The target is RimM, a bacterial ribosome maturation factor. The site on it is a stretch of strands bearing hydrophobic and charged side chains, bordered by loops and the C-terminal tail. The design is a 72-residue minibinder. Every structure and binding effect described here is computed rather than measured.

Target sequence: MTAQPEPDLRIGRVLKAHGVKGAVRMELLTDFPDRFAPGREVLVAGRRMRIARSEGQEGSLLVTFEGIDDRDAALPLVGAYCTLPLAEARTLPADRYYHFQLVGLTVVDAHHARELGQVAEVLTYPANDVLRVTGREREILIPMIRSVVRSIAPAEGTITVDLPEETQA

Starting binder: MNYLFIILAINKKGKEDIDVFVTSDPKGYLKSKGSPIYDIVLKNLDKPAFYIPAKHLDGELKSVNFWKYEVN

Folding the sequences together gives this model.
Amino acid sequence: MTAQPEPDLRIGRVLKAHGVKGAVRMELLTDFPDRFAPGREVLVAGRRMRIARSEGQEGSLLVTFEGIDDRDAALPLVGAYCTLPLAEARTLPADRYYHFQLVGLTVVDAHHARELGQVAEVLTYPANDVLRVTGREREILIPMIRSVVRSIAPAEGTITVDLPEETQA
Amino acid sequence: MNYLFIILAINKKGKEDIDVFVTSDPKGYLKSKGSPIYDIVLKNLDKPAFYIPAKHLDGELKSVNFWKYEVN
Repeated sequence: MTAQPEPDLRIGRVLKAHGVKGAVRMELLTDFPDRFAPGREVLVAGRRMRIARSEGQEGSLLVTFEGIDDRDAALPLVGAYCTLPLAEARTLPADRYYHFQLVGLTVVDAHHARELGQVAEVLTYPANDVLRVTGREREILIPMIRSVVRSIAPAEGTITVDLPEETQA
Repeated sequence: MNYLFIILAINKKGKEDIDVFVTSDPKGYLKSKGSPIYDIVLKNLDKPAFYIPAKHLDGELKSVNFWKYEVN
């Protein structure tokens, strides 16, 4: 993805109203469920709404919004996508990004100011997420850990990494 | 100490084999896998990152690459 202004990210979908106090069941469409942390703002059907509470497990959350205090207020939200402008995604913790935000970024070696290639894919493993980078000769696999990924700058189209010295047989 | 390993093996038909894991016992873990790919990594554990091209590999392997990182 090149740096284009203001595409909205779909980060969830309101599945149903829950209970009588305004909560909704939110299907997670994001790899980063902390986008639904209390105090965060999201768009629901274009309305900016602040999250009062969120709780739950993988795949779905029980979410309450400020100002949505009963079931009648929650029902109109059912079926709506929950979204976030891409520019606001940059306010999340630096080590939390959507995989699509990373694909296409140019990976730069911090020590040599050298382009290593572009992110072709982000691989998910139990141990860690891994960037697949298409280099000139070979692909490079880079773990998304803080000692390696020094900065992520989507607006500049780059990821800066600090890799160990590689030797060859 | 815990180590994160990324191992990439590519055969001559272009098929990739990737393993990503954390272990506190690299020698034990690599020995338990019992394959030529892991034996190559075991023999080169002194290196933080290592690439082995086809001319140093047997059979149908085109390349083996690994990266080893200390992690908390």

At the start, binder L4, I6, L8, I18, V20, W67 and Y69 cover a patch that includes target Y125, V130, L141 and P143. Binder A49 and Y51 form backbone hydrogen bonds with the target's tail. Each round edits the best design so far, called the incumbent.

Round 1 is Y69->P. When it is modeled, the complex is strongly destabilized. Binder Y69, on the fourth strand, rests against target P143, I145, V148 and P164, and with proline no reliable pose emerges. Proline removes the broad ring and also lacks the backbone NH that strands use for pairing, so both packing and fold may suffer.

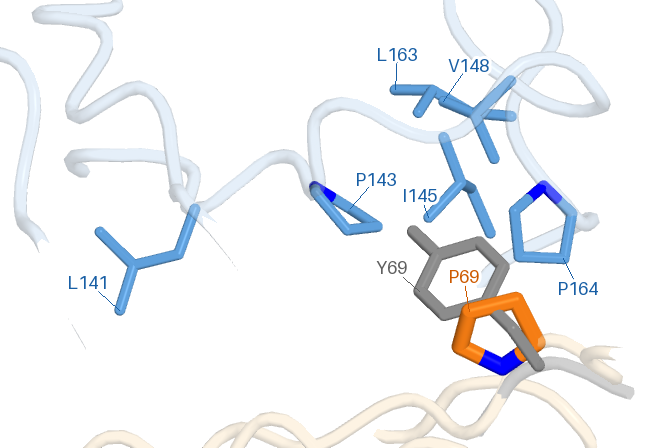
Y69->P laid onto the earlier pose near target P143, I145, V148 and P164, with the old side chain gray, the new one orange and target residues blue. These views use one predicted model apiece and draw its polar contacts as dashes; the discussion ignores those that don't recur across predictions.

In round 2, P53->F is not predicted to alter binding appreciably. This binder loop proline only grazes target Q168 and A169, and phenylalanine only grazes A169. The larger ring apparently finds nothing to fill, and the starting design remains the incumbent.

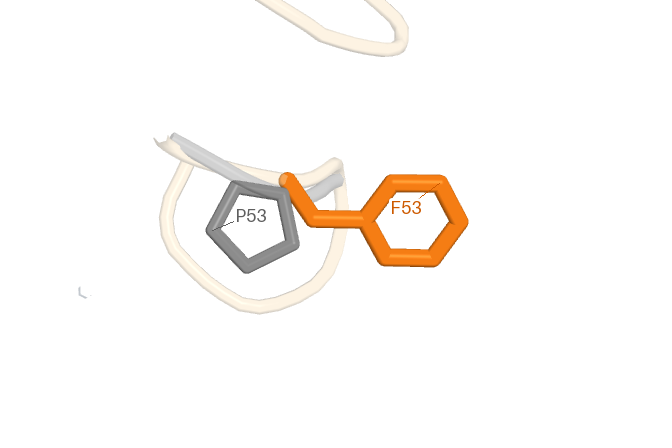
P53->F, with the old binder laid onto the new pose and no target residue close enough to draw.

The round 3 variant, L8->V with E16->K, behaves in the model as a compromised binder. On the binder's first strand, L8 lies against target L141, which the shorter valine hardly reaches. On the second, E16 forms a salt bridge with target R132 while sitting near the like-charged E139, and lysine bridges to E139 instead. One ion pair replaces another while packing thins, but the cost cannot be assigned to either edit.

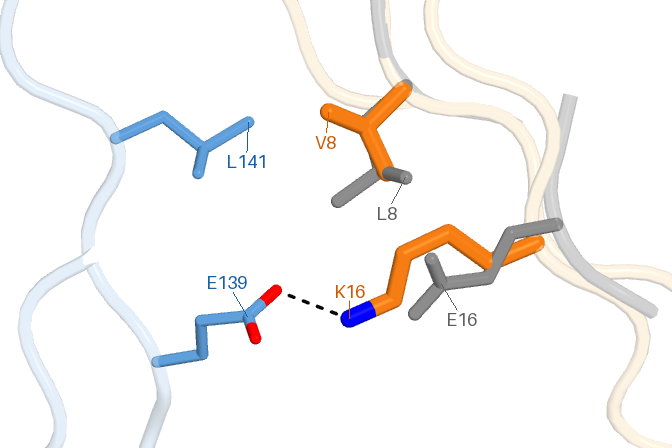
L8->V and E16->K near target E139 and L141, with the old binder laid onto the new pose.

Round 4 is F21->L, and the modeled complex is essentially unaffected. Binder F21, on the second strand, just brushes target A127, and leucine makes no lasting contact. So marginal a contact seems dispensable, but the edit brings no gain and is not kept.

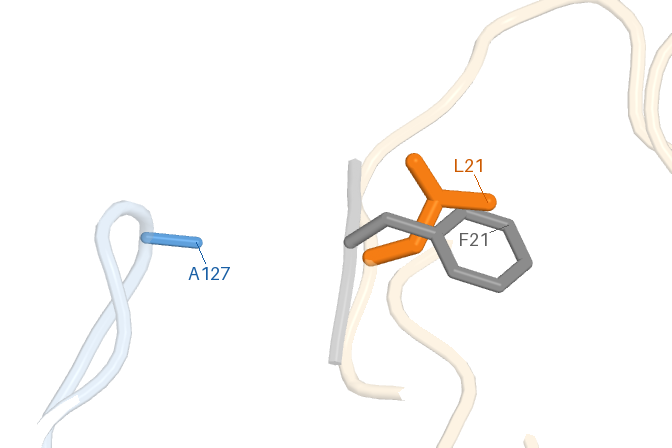
F21->L beside target A127.

In round 5, I18->V with A49->V sharply reduces predicted binding. Binder I18, on the second strand, spans target Y125 and L141, whereas valine reaches only Y125. On the third strand, V49 lies against target E166 and T167 but lacks the backbone hydrogen bond that A49 makes to T167. The pose shifts, and either loss could be responsible.

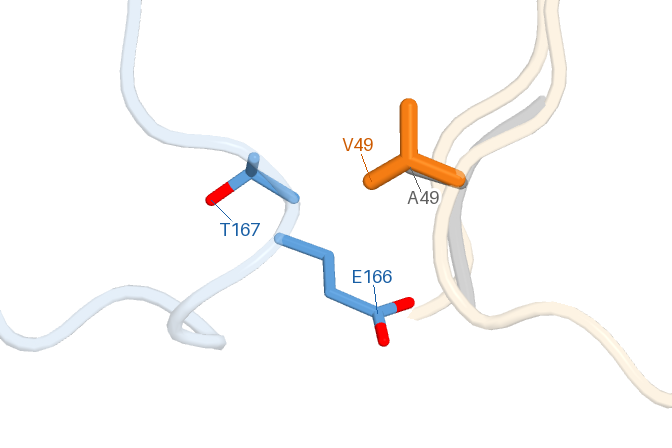
A49->V near target E166 and T167, with the old binder laid onto the new pose.

Round 6's variant, F50->A, behaves computationally as a near equivalent of the incumbent. Binder F50, on the third strand, leans on target T167 and A169, while alanine only skims E166 and T167. Losing a whole ring at little cost suggests that this packing against the tail contributes little. The incumbent stays.

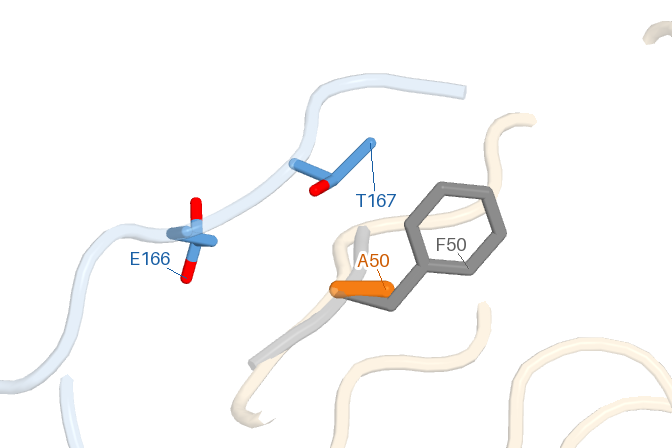
F50->A near target E166 and T167, with the old binder laid onto the new pose.

Round 7 combines I18->A and Y69->N. When they are modeled, the complex is severely destabilized, and the binder cannot be placed with confidence. Alanine is probably too short to span target Y125 and L141, and the small, polar asparagine is a poor substitute for a ring against target P143 and V148. Their separate costs are unknown.

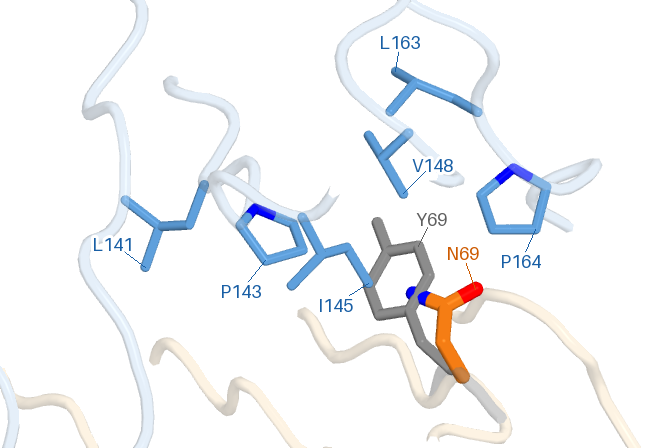
Y69->N laid onto the earlier pose near target L141, P143, I145, V148, L163 and P164.

In round 8, L8->Y boosts predicted binding. Where the binder's leucine meets only target L141, tyrosine keeps that contact and extends to E139. A ring tipped with a hydroxyl plausibly suits this spot, where hydrophobic surface gives way to charged side chains. This variant becomes the incumbent.

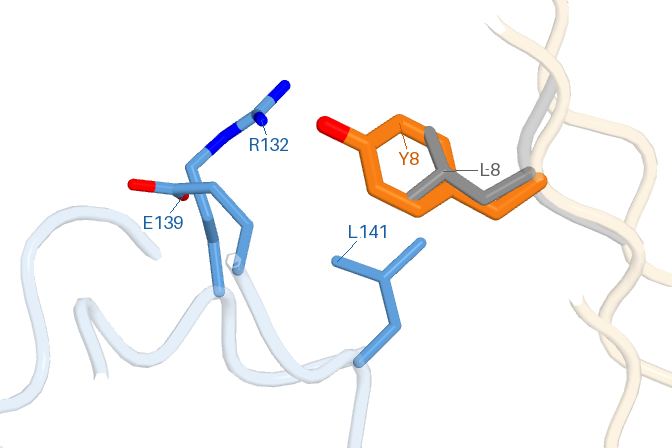
L8->Y among target R132, E139 and L141.

Round 9's variant, Y8->V, behaves in the model as a badly compromised binder. Valine still touches target L141 but gives up E139, and binder W67 loses its own contact with L141. Together with rounds 3 and 8, this suggests that position 8 needs reach as well as hydrophobicity. Y8 stays.

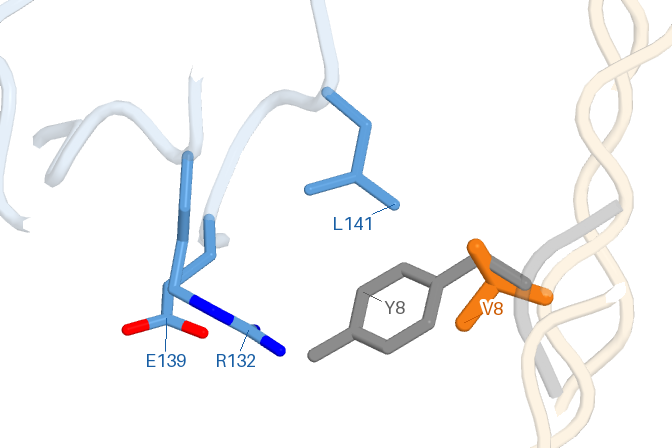
Y8->V among target R132, E139 and L141.

Round 10 pairs N65->R with Y69->E, and the modeled complex is greatly destabilized. No dependable pose is found. In the starting design, N65 on the binder's fourth strand hydrogen bonds to target R138 and E166. Arginine could bring like charge near R138, while glutamate puts a charge where Y69 covers nonpolar surface. Either could hurt, though every replacement of Y69 so far has come with loss of the pose.

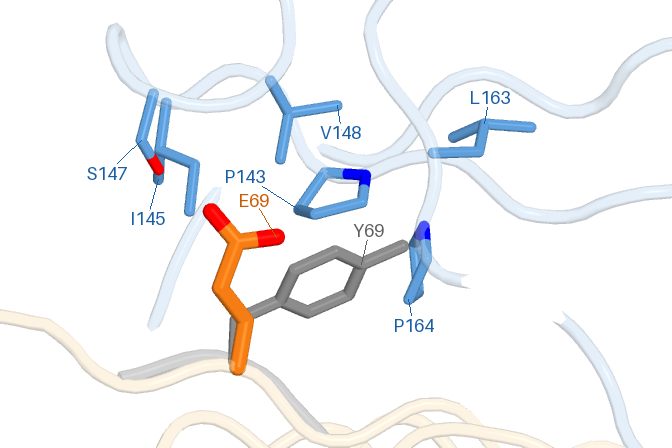
Y69->E laid onto the earlier pose near target P143, I145, S147, V148, L163 and P164.

In round 11, L4->I with S24->Y strengthens predicted binding. On the binder's first strand, L4 contacts target N128, P143 and I145, and isoleucine retains only P143. Binder S24, in a loop, has no stable contact, but tyrosine lies along target P5, E6 and P7 and hydrogen bonds to the E6 backbone. Binder V22 also gains contact with target E6, and binder Y8 gains a hydrogen bond to target R132.

Aromatic rings often stack well on prolines, so the new hold on the target's N-terminal segment is an appealing explanation, but neither edit is tested alone. Both pass into the incumbent.

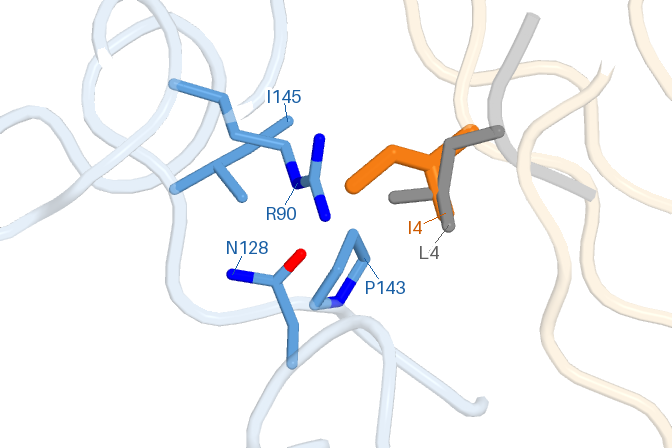
L4->I near target R90, N128, P143 and I145, with the old binder laid onto the new pose.

The round 12 variant, Y51->R, behaves as a weaker binder in the prediction. Binder Y51, on the third strand, lies against target R138, which the new arginine scarcely touches. An aromatic face can pair favorably with a guanidinium group, and the edit probably forfeits that pairing. The incumbent stands.

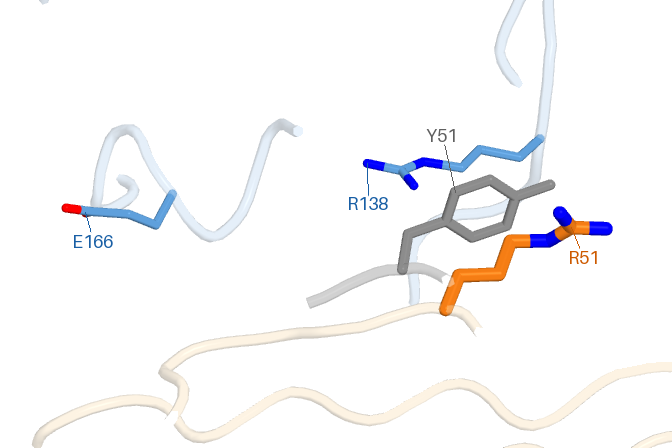
Y51->R near target R138 and E166.

Round 13 brings E16->D and P48->V. When they are modeled, the complex is markedly destabilized. Aspartate keeps the charge of binder E16 but is a methylene shorter, and the salt bridge to target R132 fades to a glancing contact. Binder Y8 loses its hydrogen bond to R132 too. In a binder loop, V48 settles on target P164, where proline only skirts P164, E165 and T167. The weakened hold on R132 is a likely cause, though removing the proline may also loosen the loop.

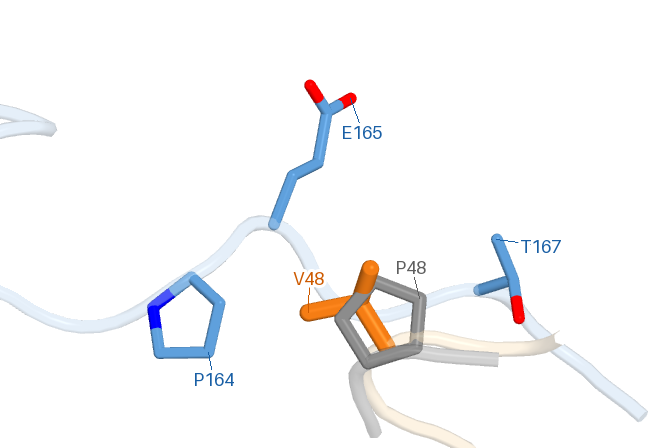
P48->V near target P164, E165 and T167.

In round 14, N2->L with I18->W greatly reduces predicted binding. Binder N2, on the first strand, nestles against target L9 and L86, while leucine meets L84 instead. Binder W18 keeps target L141, reaches L123 and hydrogen bonds to Y125. However, the pose shifts, and the contacts of binder Y8 with target R132 and binder Y24 with target P5 disappear. Either substitution may be displacing the binder, so new local contacts need not mean a better interface.

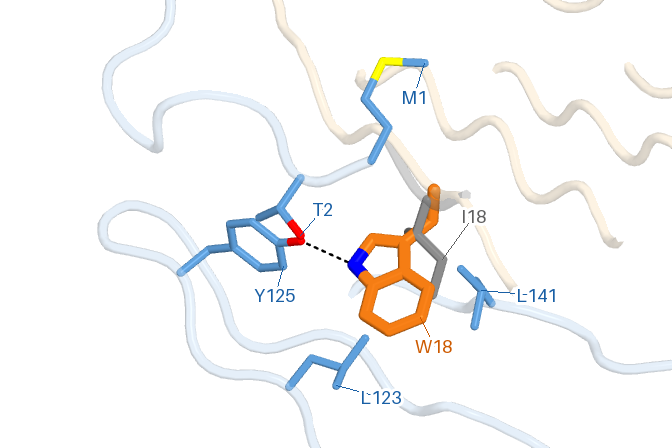
I18->W near target M1, T2, L123, Y125 and L141, with the old binder laid onto the new pose.

Round 15's variant, N2->K with A49->S, behaves in the model as a much poorer binder. Lysine makes no persistent contact in place of those binder N2 has with target L9 and L86. Binder S49 preserves the backbone hydrogen bond to target T167 but loses P164. The pose shifts again, and binder V22 and Y24 lose contacts with the target's N-terminal segment. That may explain the decline, without identifying which edit causes it.

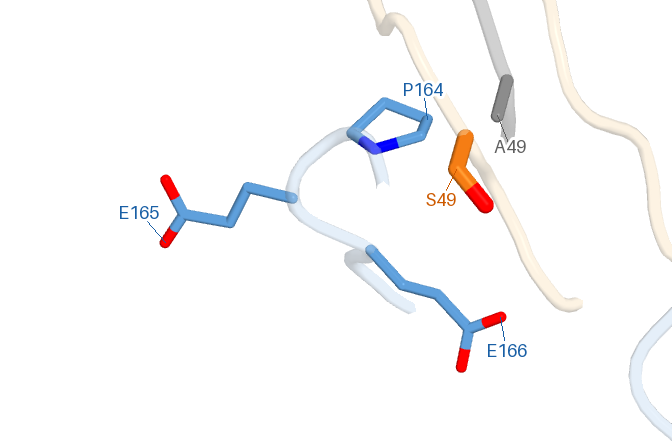
A49->S near target P164, E165 and E166.

Round 16 joins N2->Q and Y51->E, and the modeled complex is heavily destabilized. Binder Q2 keeps target L9 and hydrogen bonds to the backbone of D8, but loses L86. Binder E51 makes no lasting contact, although its charge complements target R138. The edits are not separated, but with round 12 this suggests that the ring at position 51 serves better than either charge.

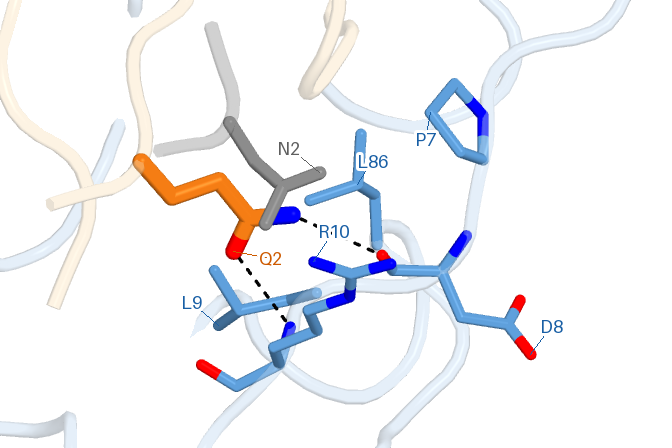
N2->Q near target P7, D8, L9, R10 and L86.

The best design overall is the round 11 incumbent, carrying L4->I, L8->Y and S24->Y. It is predicted to bind far better than the start, with a confidently modeled interface.

Final binder: MNYIFIIYAINKKGKEDIDVFVTYDPKGYLKSKGSPIYDIVLKNLDKPAFYIPAKHLDGELKSVNFWKYEVN

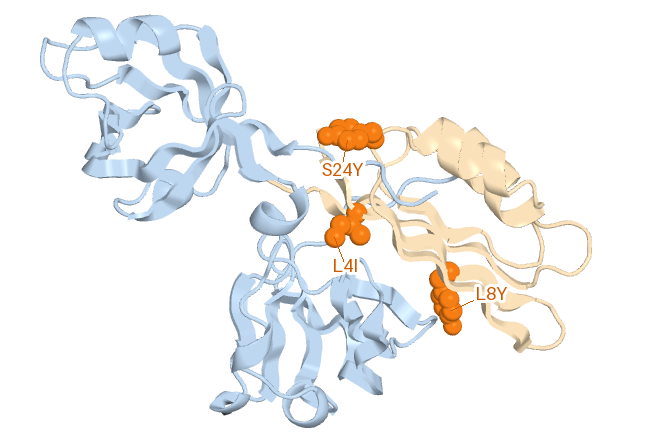
The whole final complex, with the target pale blue, the binder pale orange and side chains that differ from the start as orange spheres.

The predictions favor a binder that covers target Y125, V130, L141 and P143 with hydrophobic side chains, here I4, I6, I18, V20, W67 and Y69. The clearest single-edit evidence supports tyrosine at three binder positions. Y8 rests on target L141 and, in the final design, hydrogen bonds to R132 and E139. Y51 lies against target R138, and Y69 covers target P143, V148 and P164.

Paired edits suggest, less firmly, keeping binder Y24 along target P5 to P7, E16 long enough to reach target R132, N2 against target L9 and L86, a medium-sized I18, and a small A49 whose backbone pairs with target T167. Binder positions 21, 50 and 53 tolerate the substitutions tried. The predictions argue against valine at binder position 8, charge at 51, proline or small or charged polar residues at 69, and edits that add a local contact while shifting the whole pose.